Biochemist: What surface does this 63-residue minibinder cover on its target, a bacterial SnoaL-like polyketide cyclase?

The target sequence is: MKNPSVVLCIAIVSASLAACTQKSGETPDTASTAPAAAPQTAPAASGDAQVEANLKRFDQLDFDAYSLRKDMDLFRRLHCHDVKVVFPDGRVTNGIDAHVDDINNILFNGTPDSRITSHPIAFGSGEWTVATGVLEATFSEPMKLPDGKTLPPTGKQVKMSMATIAKWTDGCIAEEHLFWDNAEYMKQLGLSQ

The starting binder is: QETAEEVYEDFMDYAGGYLTEDQREELREAFEDLIEEKGGSASPMYIWFFLQLYAFYLLLNPQ

A model of the two together, with the target as the first chain:
Amino acid sequence: MKNPSVVLCIAIVSASLAACTQKSGETPDTASTAPAAAPQTAPAASGDAQVEANLKRFDQLDFDAYSLRKDMDLFRRLHCHDVKVVFPDGRVTNGIDAHVDDINNILFNGTPDSRITSHPIAFGSGEWTVATGVLEATFSEPMKLPDGKTLPPTGKQVKMSMATIAKWTDGCIAEEHLFWDNAEYMKQLGLSQ
Amino acid sequence: QETAEEVYEDFMDYAGGYLTEDQREELREAFEDLIEEKGGSASPMYIWFFLQLYAFYLLLNPQ
Repeated sequence: MKNPSVVLCIAIVSASLAACTQKSGETPDTASTAPAAAPQTAPAASGDAQVEANLKRFDQLDFDAYSLRKDMDLFRRLHCHDVKVVFPDGRVTNGIDAHVDDINNILFNGTPDSRITSHPIAFGSGEWTVATGVLEATFSEPMKLPDGKTLPPTGKQVKMSMATIAKWTDGCIAEEHLFWDNAEYMKQLGLSQ
Repeated sequence: QETAEEVYEDFMDYAGGYLTEDQREELREAFEDLIEEKGGSASPMYIWFFLQLYAFYLLLNPQ
């Protein structure tokens, strides 16, 4: 005893769904047209345009610049010249030149494929951003000491959680706080127990 | 900012007990050579990482 008019009201709801299905050109259904090349970053939670821009810059820093040293000019440009960098143990490096030396001597020495390819947790407030990541690397080349001695490569793979808290000023990082477990890093490299 | 000598002392408190006396002497010489070669351009974090690597090198190459 259902009235066809009631069914028509349901059909109108379906037309509303049709309007929903027309949003966004989801017409291309190919997985290859999905942003497969897009870094795996959590959506920006704040809606603050300043925070969203700085999170995007931090994605560029890790994915497009740092990873495999793909673009060290971009790496330098995304830091303020006088950047303050605080390491997990509280040690401080001042200036982008010294910071570049640190990453080369610590994070790329013996591990030329060092990379961070996702930020699963990323958010910010005001001038600050927070991002988590996973550092991946392989100890595949001799680790060099300044006196010409070397440590032989272990061939071990690193997969280590890390986080970065950054303060941005005018689109460059003015303060950078780095967090990882350095004992775990040394262990995964095969340089400790 | 932390000095290179302060980093060295912190490292010896942390890990010096794993080294023999001869290895500690060799680590000291390597540290002094690093500072002479790098001068003020070696950051505290790099000095710490260098000391870790060199201590491990010494343990792998006893004598």

Structural biologist: It covers a hydrophobic stretch including target Phe87, Ile106, Leu145, Leu151 and Met186, along with charged residues such as Arg91, Asp102 and Asp147. The binder's third helix supplies most of the contact. All structures and binding effects here are computed, and would need confirming by experiment.

Biochemist: Call the best design so far the reference, beginning with the starting binder. Would the P44R candidate bind less well?

Structural biologist: Yes, it is predicted to bind far less well. Binder Pro44 begins the third helix and rests against target Arg91. With arginine there is no reliable pose to inspect, but the replacement may put like charges together while removing a good helix starter.

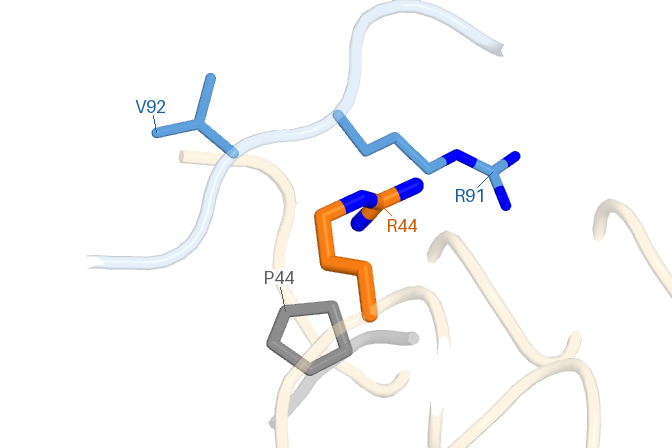
P44R is shown near target Arg91 and Val92, with the old side chain gray, the new one orange and target residues blue. Here and below, any dashes link polar atoms that lie close in one sampled model; the discussion ignores those that don't recur across predictions.

Biochemist: Is Y54V beneficial, detrimental or neutral?

Structural biologist: Detrimental, by prediction. Binder Tyr54, in the third helix, lies against target Leu145, Asp147 and Lys149 and hydrogen-bonds to Asp147. Valine keeps no steady contact, presumably for lack of reach and a hydroxyl, and nearby binder Phe56 and Tyr57 also lose some packing.

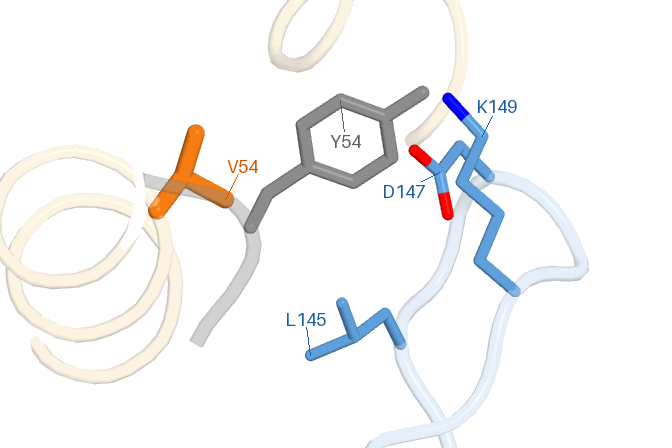
Y54V is shown with target Leu145, Asp147 and Lys149.

Biochemist: Does Y57L strengthen the binder's hold?

Structural biologist: No, predicted binding gets much weaker. Binder Tyr57, a turn farther along, nestles against target Leu145, Lys149 and Leu151. The leucine candidate cannot be placed with confidence, which suggests that hydrophobicity alone is no substitute for the tyrosine.

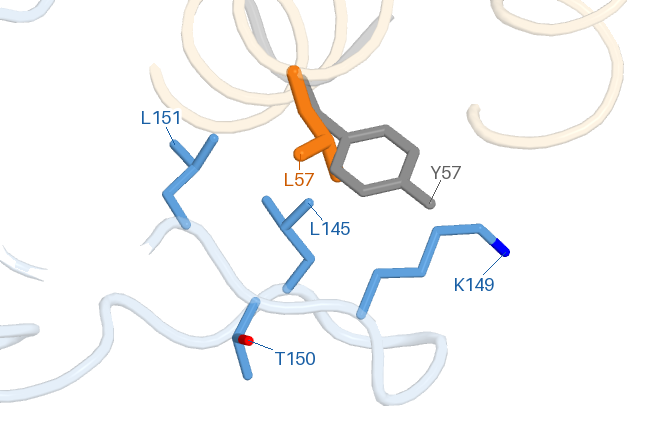
Y57L, laid onto the earlier design's pose, appears with target Leu145, Lys149, Thr150 and Leu151.

Biochemist: Does F56D push affinity up or down?

Structural biologist: Neither, it seems from the predictions. Binder Phe56, in the third helix, touches target Leu151 and Leu191, while aspartate keeps only Leu191. The ring apparently contributes little overall, and the reference stays.

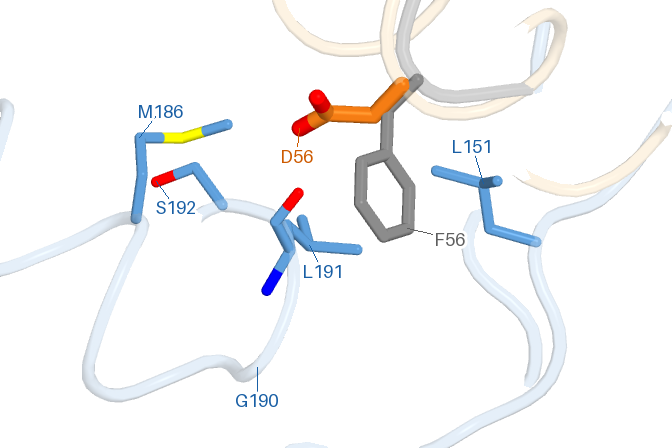
F56D is shown with target Leu151, Met186, Gly190, Leu191 and Ser192.

Biochemist: Tell me whether V7A raises binding.

Structural biologist: It doesn't; it lowers computed binding. Binder Val7, in the first helix, only grazes target Arg91, and so does alanine. The contacts don't explain the loss.

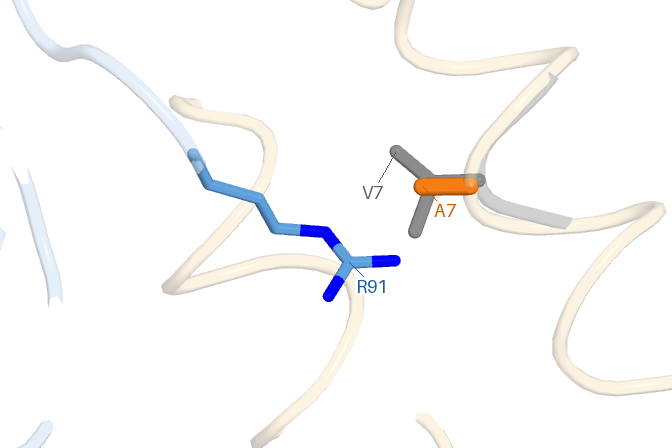
V7A appears beside target Arg91, with the old binder laid onto the new pose.

Biochemist: Would D10W bind less well than the reference?

Structural biologist: Yes, less well, as modelled. Binder Asp10, in the first helix, forms a salt bridge with target Arg91, whereas tryptophan finds no lasting contact. Binder Glu2 also stops packing against Arg91, and a new contact between binder Tyr46 and target Ile106 apparently fails to compensate.

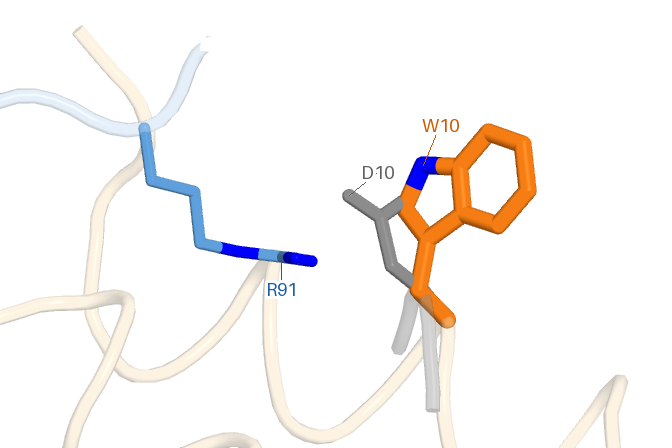
D10W is shown with target Arg91.

Biochemist: Which label fits D10Y: beneficial, detrimental or neutral?

Structural biologist: Detrimental, the predictions say. Tyrosine likewise gives up the salt bridge without finding a partner, and binder Glu2 again loses its packing. Both aromatic replacements point to the value of a negative charge facing target Arg91.

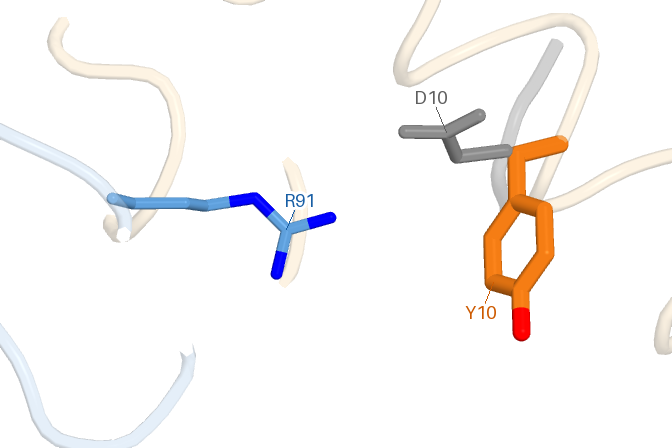
D10Y is shown with target Arg91.

Biochemist: Does F56Y tighten the hold on the target?

Structural biologist: No, predicted binding stays roughly level, so the reference stands. Tyrosine preserves the contacts with target Leu151 and Leu191 and adds a hydrogen bond to the backbone of Gly190. That bond may merely repay the cost of taking the hydroxyl out of water.

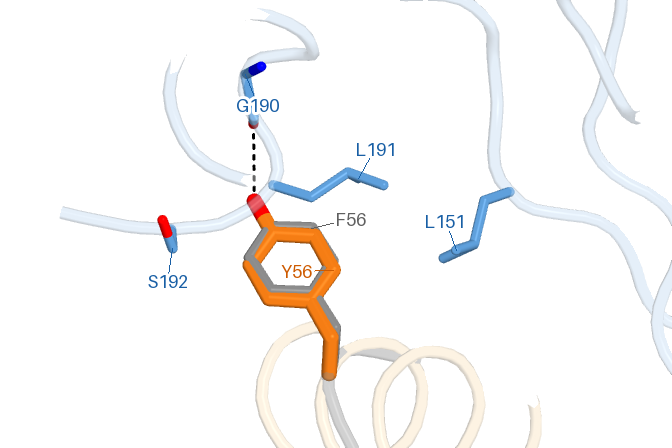
F56Y is shown with target Leu151, Gly190, Leu191 and Ser192.

Biochemist: Which way does Y57I move affinity?

Structural biologist: Far down, by prediction. Like leucine, isoleucine leaves no trustworthy pose. I infer that the patch formed by target Leu145, Lys149 and Leu151 suits tyrosine's broad, flat ring better than a branched aliphatic chain.

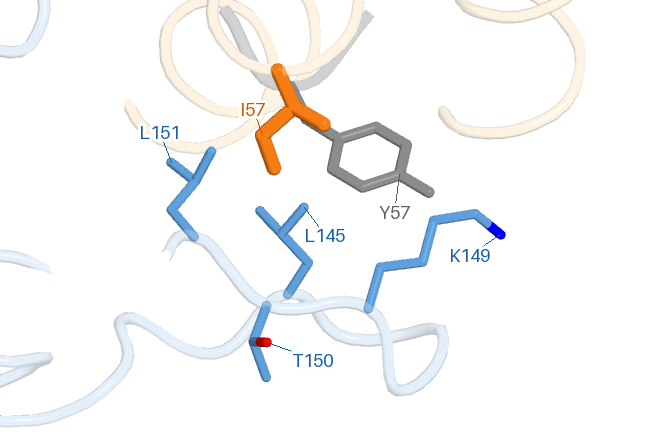
Y57I, laid onto the earlier design's pose, appears with target Leu145, Lys149, Thr150 and Leu151.

Biochemist: Does S43T raise binding?

Structural biologist: It does in the predictions, and this candidate becomes the reference. Binder Ser43, in the loop before the third helix, touches target Thr93 and hydrogen-bonds to Asp102. Threonine keeps that bond and packs against Asp102 instead, so its methyl group may improve the fit. Farther off, binder Phe56 gains contact with target Met186 and Ser192.

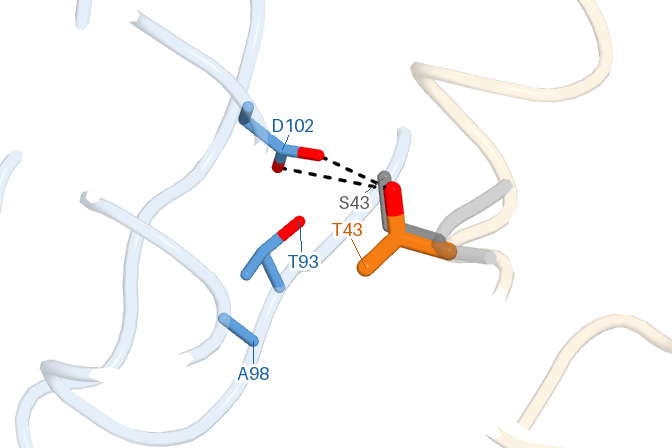
S43T is shown with target Thr93, Ala98 and Asp102.

Biochemist: Would adding K38Y make this new reference bind less well?

Structural biologist: Yes, far less well, as computed. Binder Lys38, in the second helix, has no stable target contact in this reference, and the tyrosine candidate has no dependable pose. The contacts leave the drop unexplained.

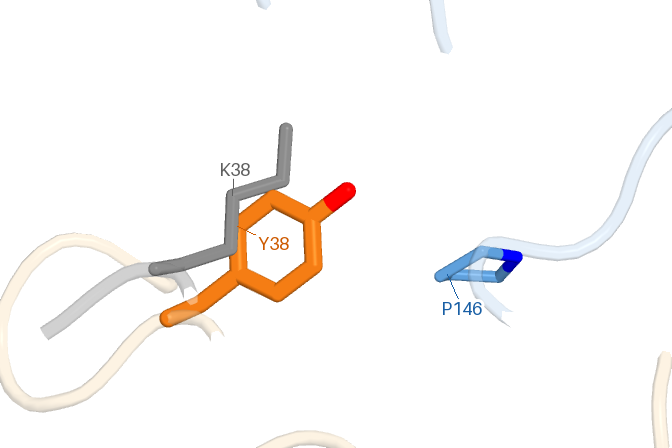
K38Y is shown with target Pro146.

Biochemist: Would you call M45A beneficial, detrimental or neutral?

Structural biologist: Beneficial, by prediction, so it joins S43T in the reference. Binder Met45, early in the third helix, touches target Phe87 and Ile106; alanine keeps only Phe87. The second helix now engages further: binder Glu37 hydrogen-bonds to the backbone of target Asp147, binder Lys38 bonds to target Asn105, and binder Asp33 approaches the like-charged Asp147. Meanwhile, binder Phe50, Leu53 and Tyr54 lose contact with target Leu145. The smaller side chain may let the binder settle differently.

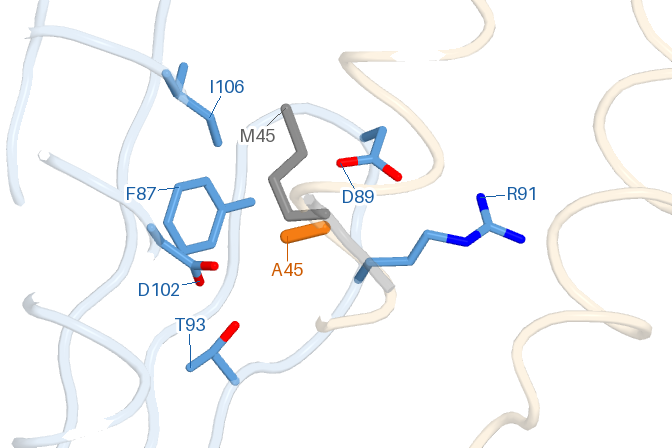
M45A is shown with target Phe87, Asp89, Arg91, Thr93, Asp102 and Ile106.

Biochemist: Does D33A strengthen the hold from there?

Structural biologist: No, modelled binding weakens. Alanine at this second-helix position still touches target Asp147 and removes the apparent repulsion. Binder Tyr54 regains target Leu145 while binder Leu53 loses target Leu191, a trade that offers no clear explanation.

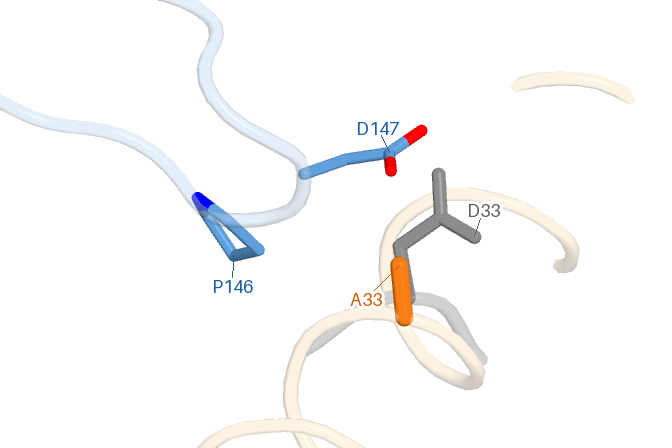
D33A is shown with target Pro146 and Asp147.

Biochemist: With M45A in place, does K38Y send affinity up or down?

Structural biologist: Sharply down, in the predictions. Binder Lys38 now has a hydrogen bond to lose, and tyrosine only brushes its partner, target Asn105. Binder Leu53 also shifts from target Met186 and Leu191 to Leu145. The lost bond may contribute, but this replacement also hurts in the reference that lacks it.

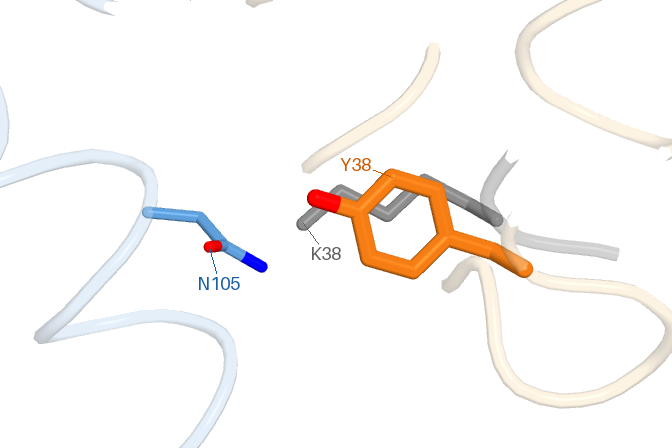
K38Y is shown with target Asn105.

Biochemist: Say whether K38M raises binding.

Structural biologist: It doesn't; predicted binding falls steeply. Methionine resembles lysine in length and flexibility but lacks the charged amine, and it hardly touches target Asn105. Binder Glu37 also loses its bond to the backbone of target Asp147. Together, the replacements here suggest that the amine matters, perhaps for its charge as well as its hydrogen bond.

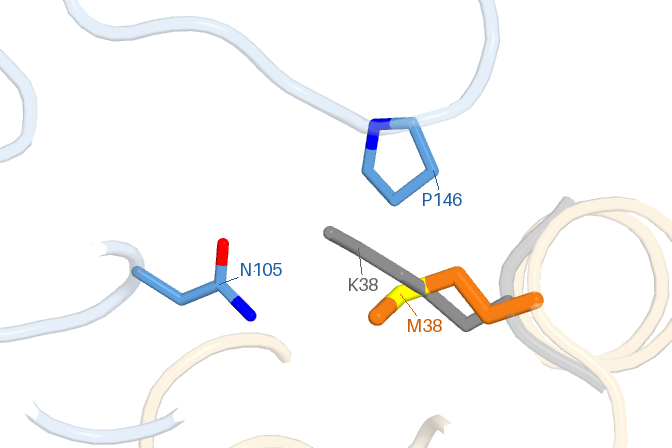
K38M is shown with target Asn105 and Pro146.

Biochemist: Would the D33R candidate bind less well than the reference?

Structural biologist: Yes, it is expected to. Arginine turns the like-charge pairing with target Asp147 into a salt bridge, but it also comes close to the positive target Lys149. That may offset the attraction.

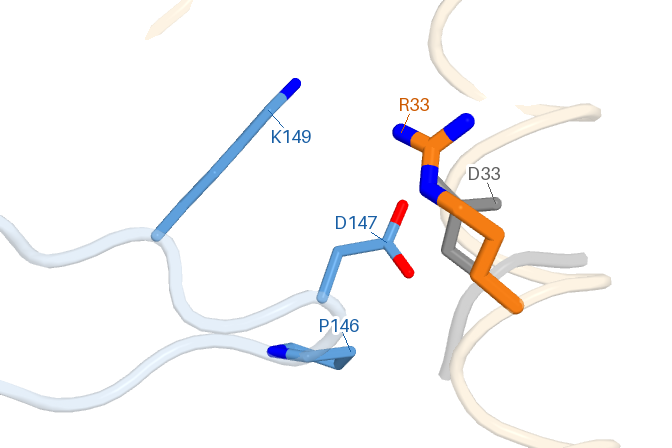
D33R is shown with target Pro146, Asp147 and Lys149.

Biochemist: And is D33K beneficial, detrimental or neutral?

Structural biologist: Detrimental, as computed. Lysine bridges to target Asp147 without that approach to Lys149, so repulsion there cannot be the general explanation. Binder Glu2 also loses its packing against target Arg91. Since alanine, arginine and lysine all fare worse, binder Asp33 may help in a way the contacts don't reveal.

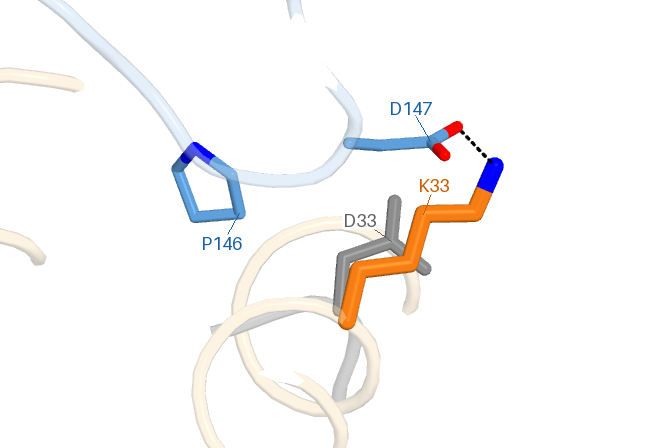
D33K is shown with target Pro146 and Asp147.

Biochemist: Does F56N strengthen the binder's grip?

Structural biologist: Yes, predicted binding strengthens, and the replacement is kept. In the reference, binder Phe56 lies against target Ala183, Met186 and Ser192. Asparagine retains only Ser192, while binder Leu60 gains contact with target Leu191. A smaller, neutral side chain may let the helix end settle against this target loop. Aspartate's flat result could reflect its charge, but it comes from a different reference, so the comparison is loose.

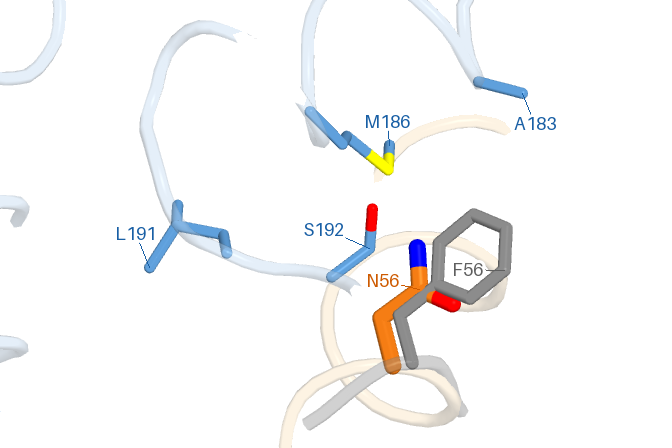
F56N is shown with target Ala183, Met186, Leu191 and Ser192.

Biochemist: Which design comes out best overall?

Structural biologist: The one carrying S43T+M45A+F56N. It is predicted to bind far better than the starting binder, with a confidently modelled interface.

Its sequence is: QETAEEVYEDFMDYAGGYLTEDQREELREAFEDLIEEKGGSATPAYIWFFLQLYANYLLLNPQ

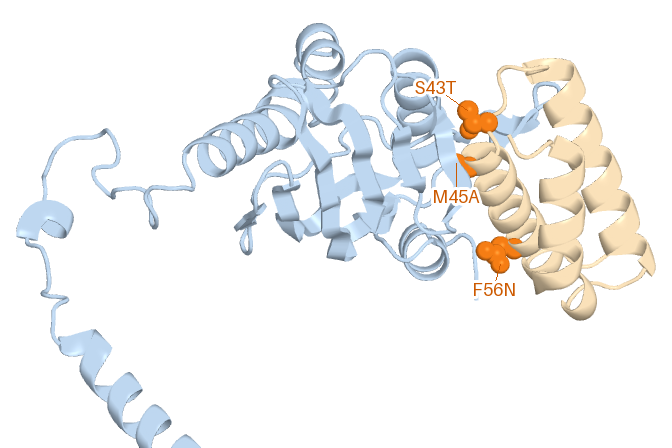
The whole final complex is shown with the target pale blue, the binder pale orange and the side chains of S43T+M45A+F56N as orange spheres.

Biochemist: So what does this target want from a binder?

Structural biologist: The predictions favor a largely hydrophobic third helix, with binder Phe49 and Leu53 around target Met186, though neither is varied here. They favor tyrosine at binder positions 54 and 57, by target Leu145 and Leu151, and proline at 44, by target Arg91. Among the polar contacts, they favor binder Asp10 facing target Arg91, binder Lys38 reaching target Asn105, and binder Thr43 bonding to target Asp102. Smaller side chains suit binder positions 45 and 56: alanine at the first and asparagine at the more tolerant second.

They argue against branched aliphatic replacements for those tyrosines, arginine at binder position 44, aromatics at 10, and tyrosine or methionine at 38. They also favor keeping binder Val7 and Asp33, even though the first looks marginal in the starting design and the second sits beside a like charge.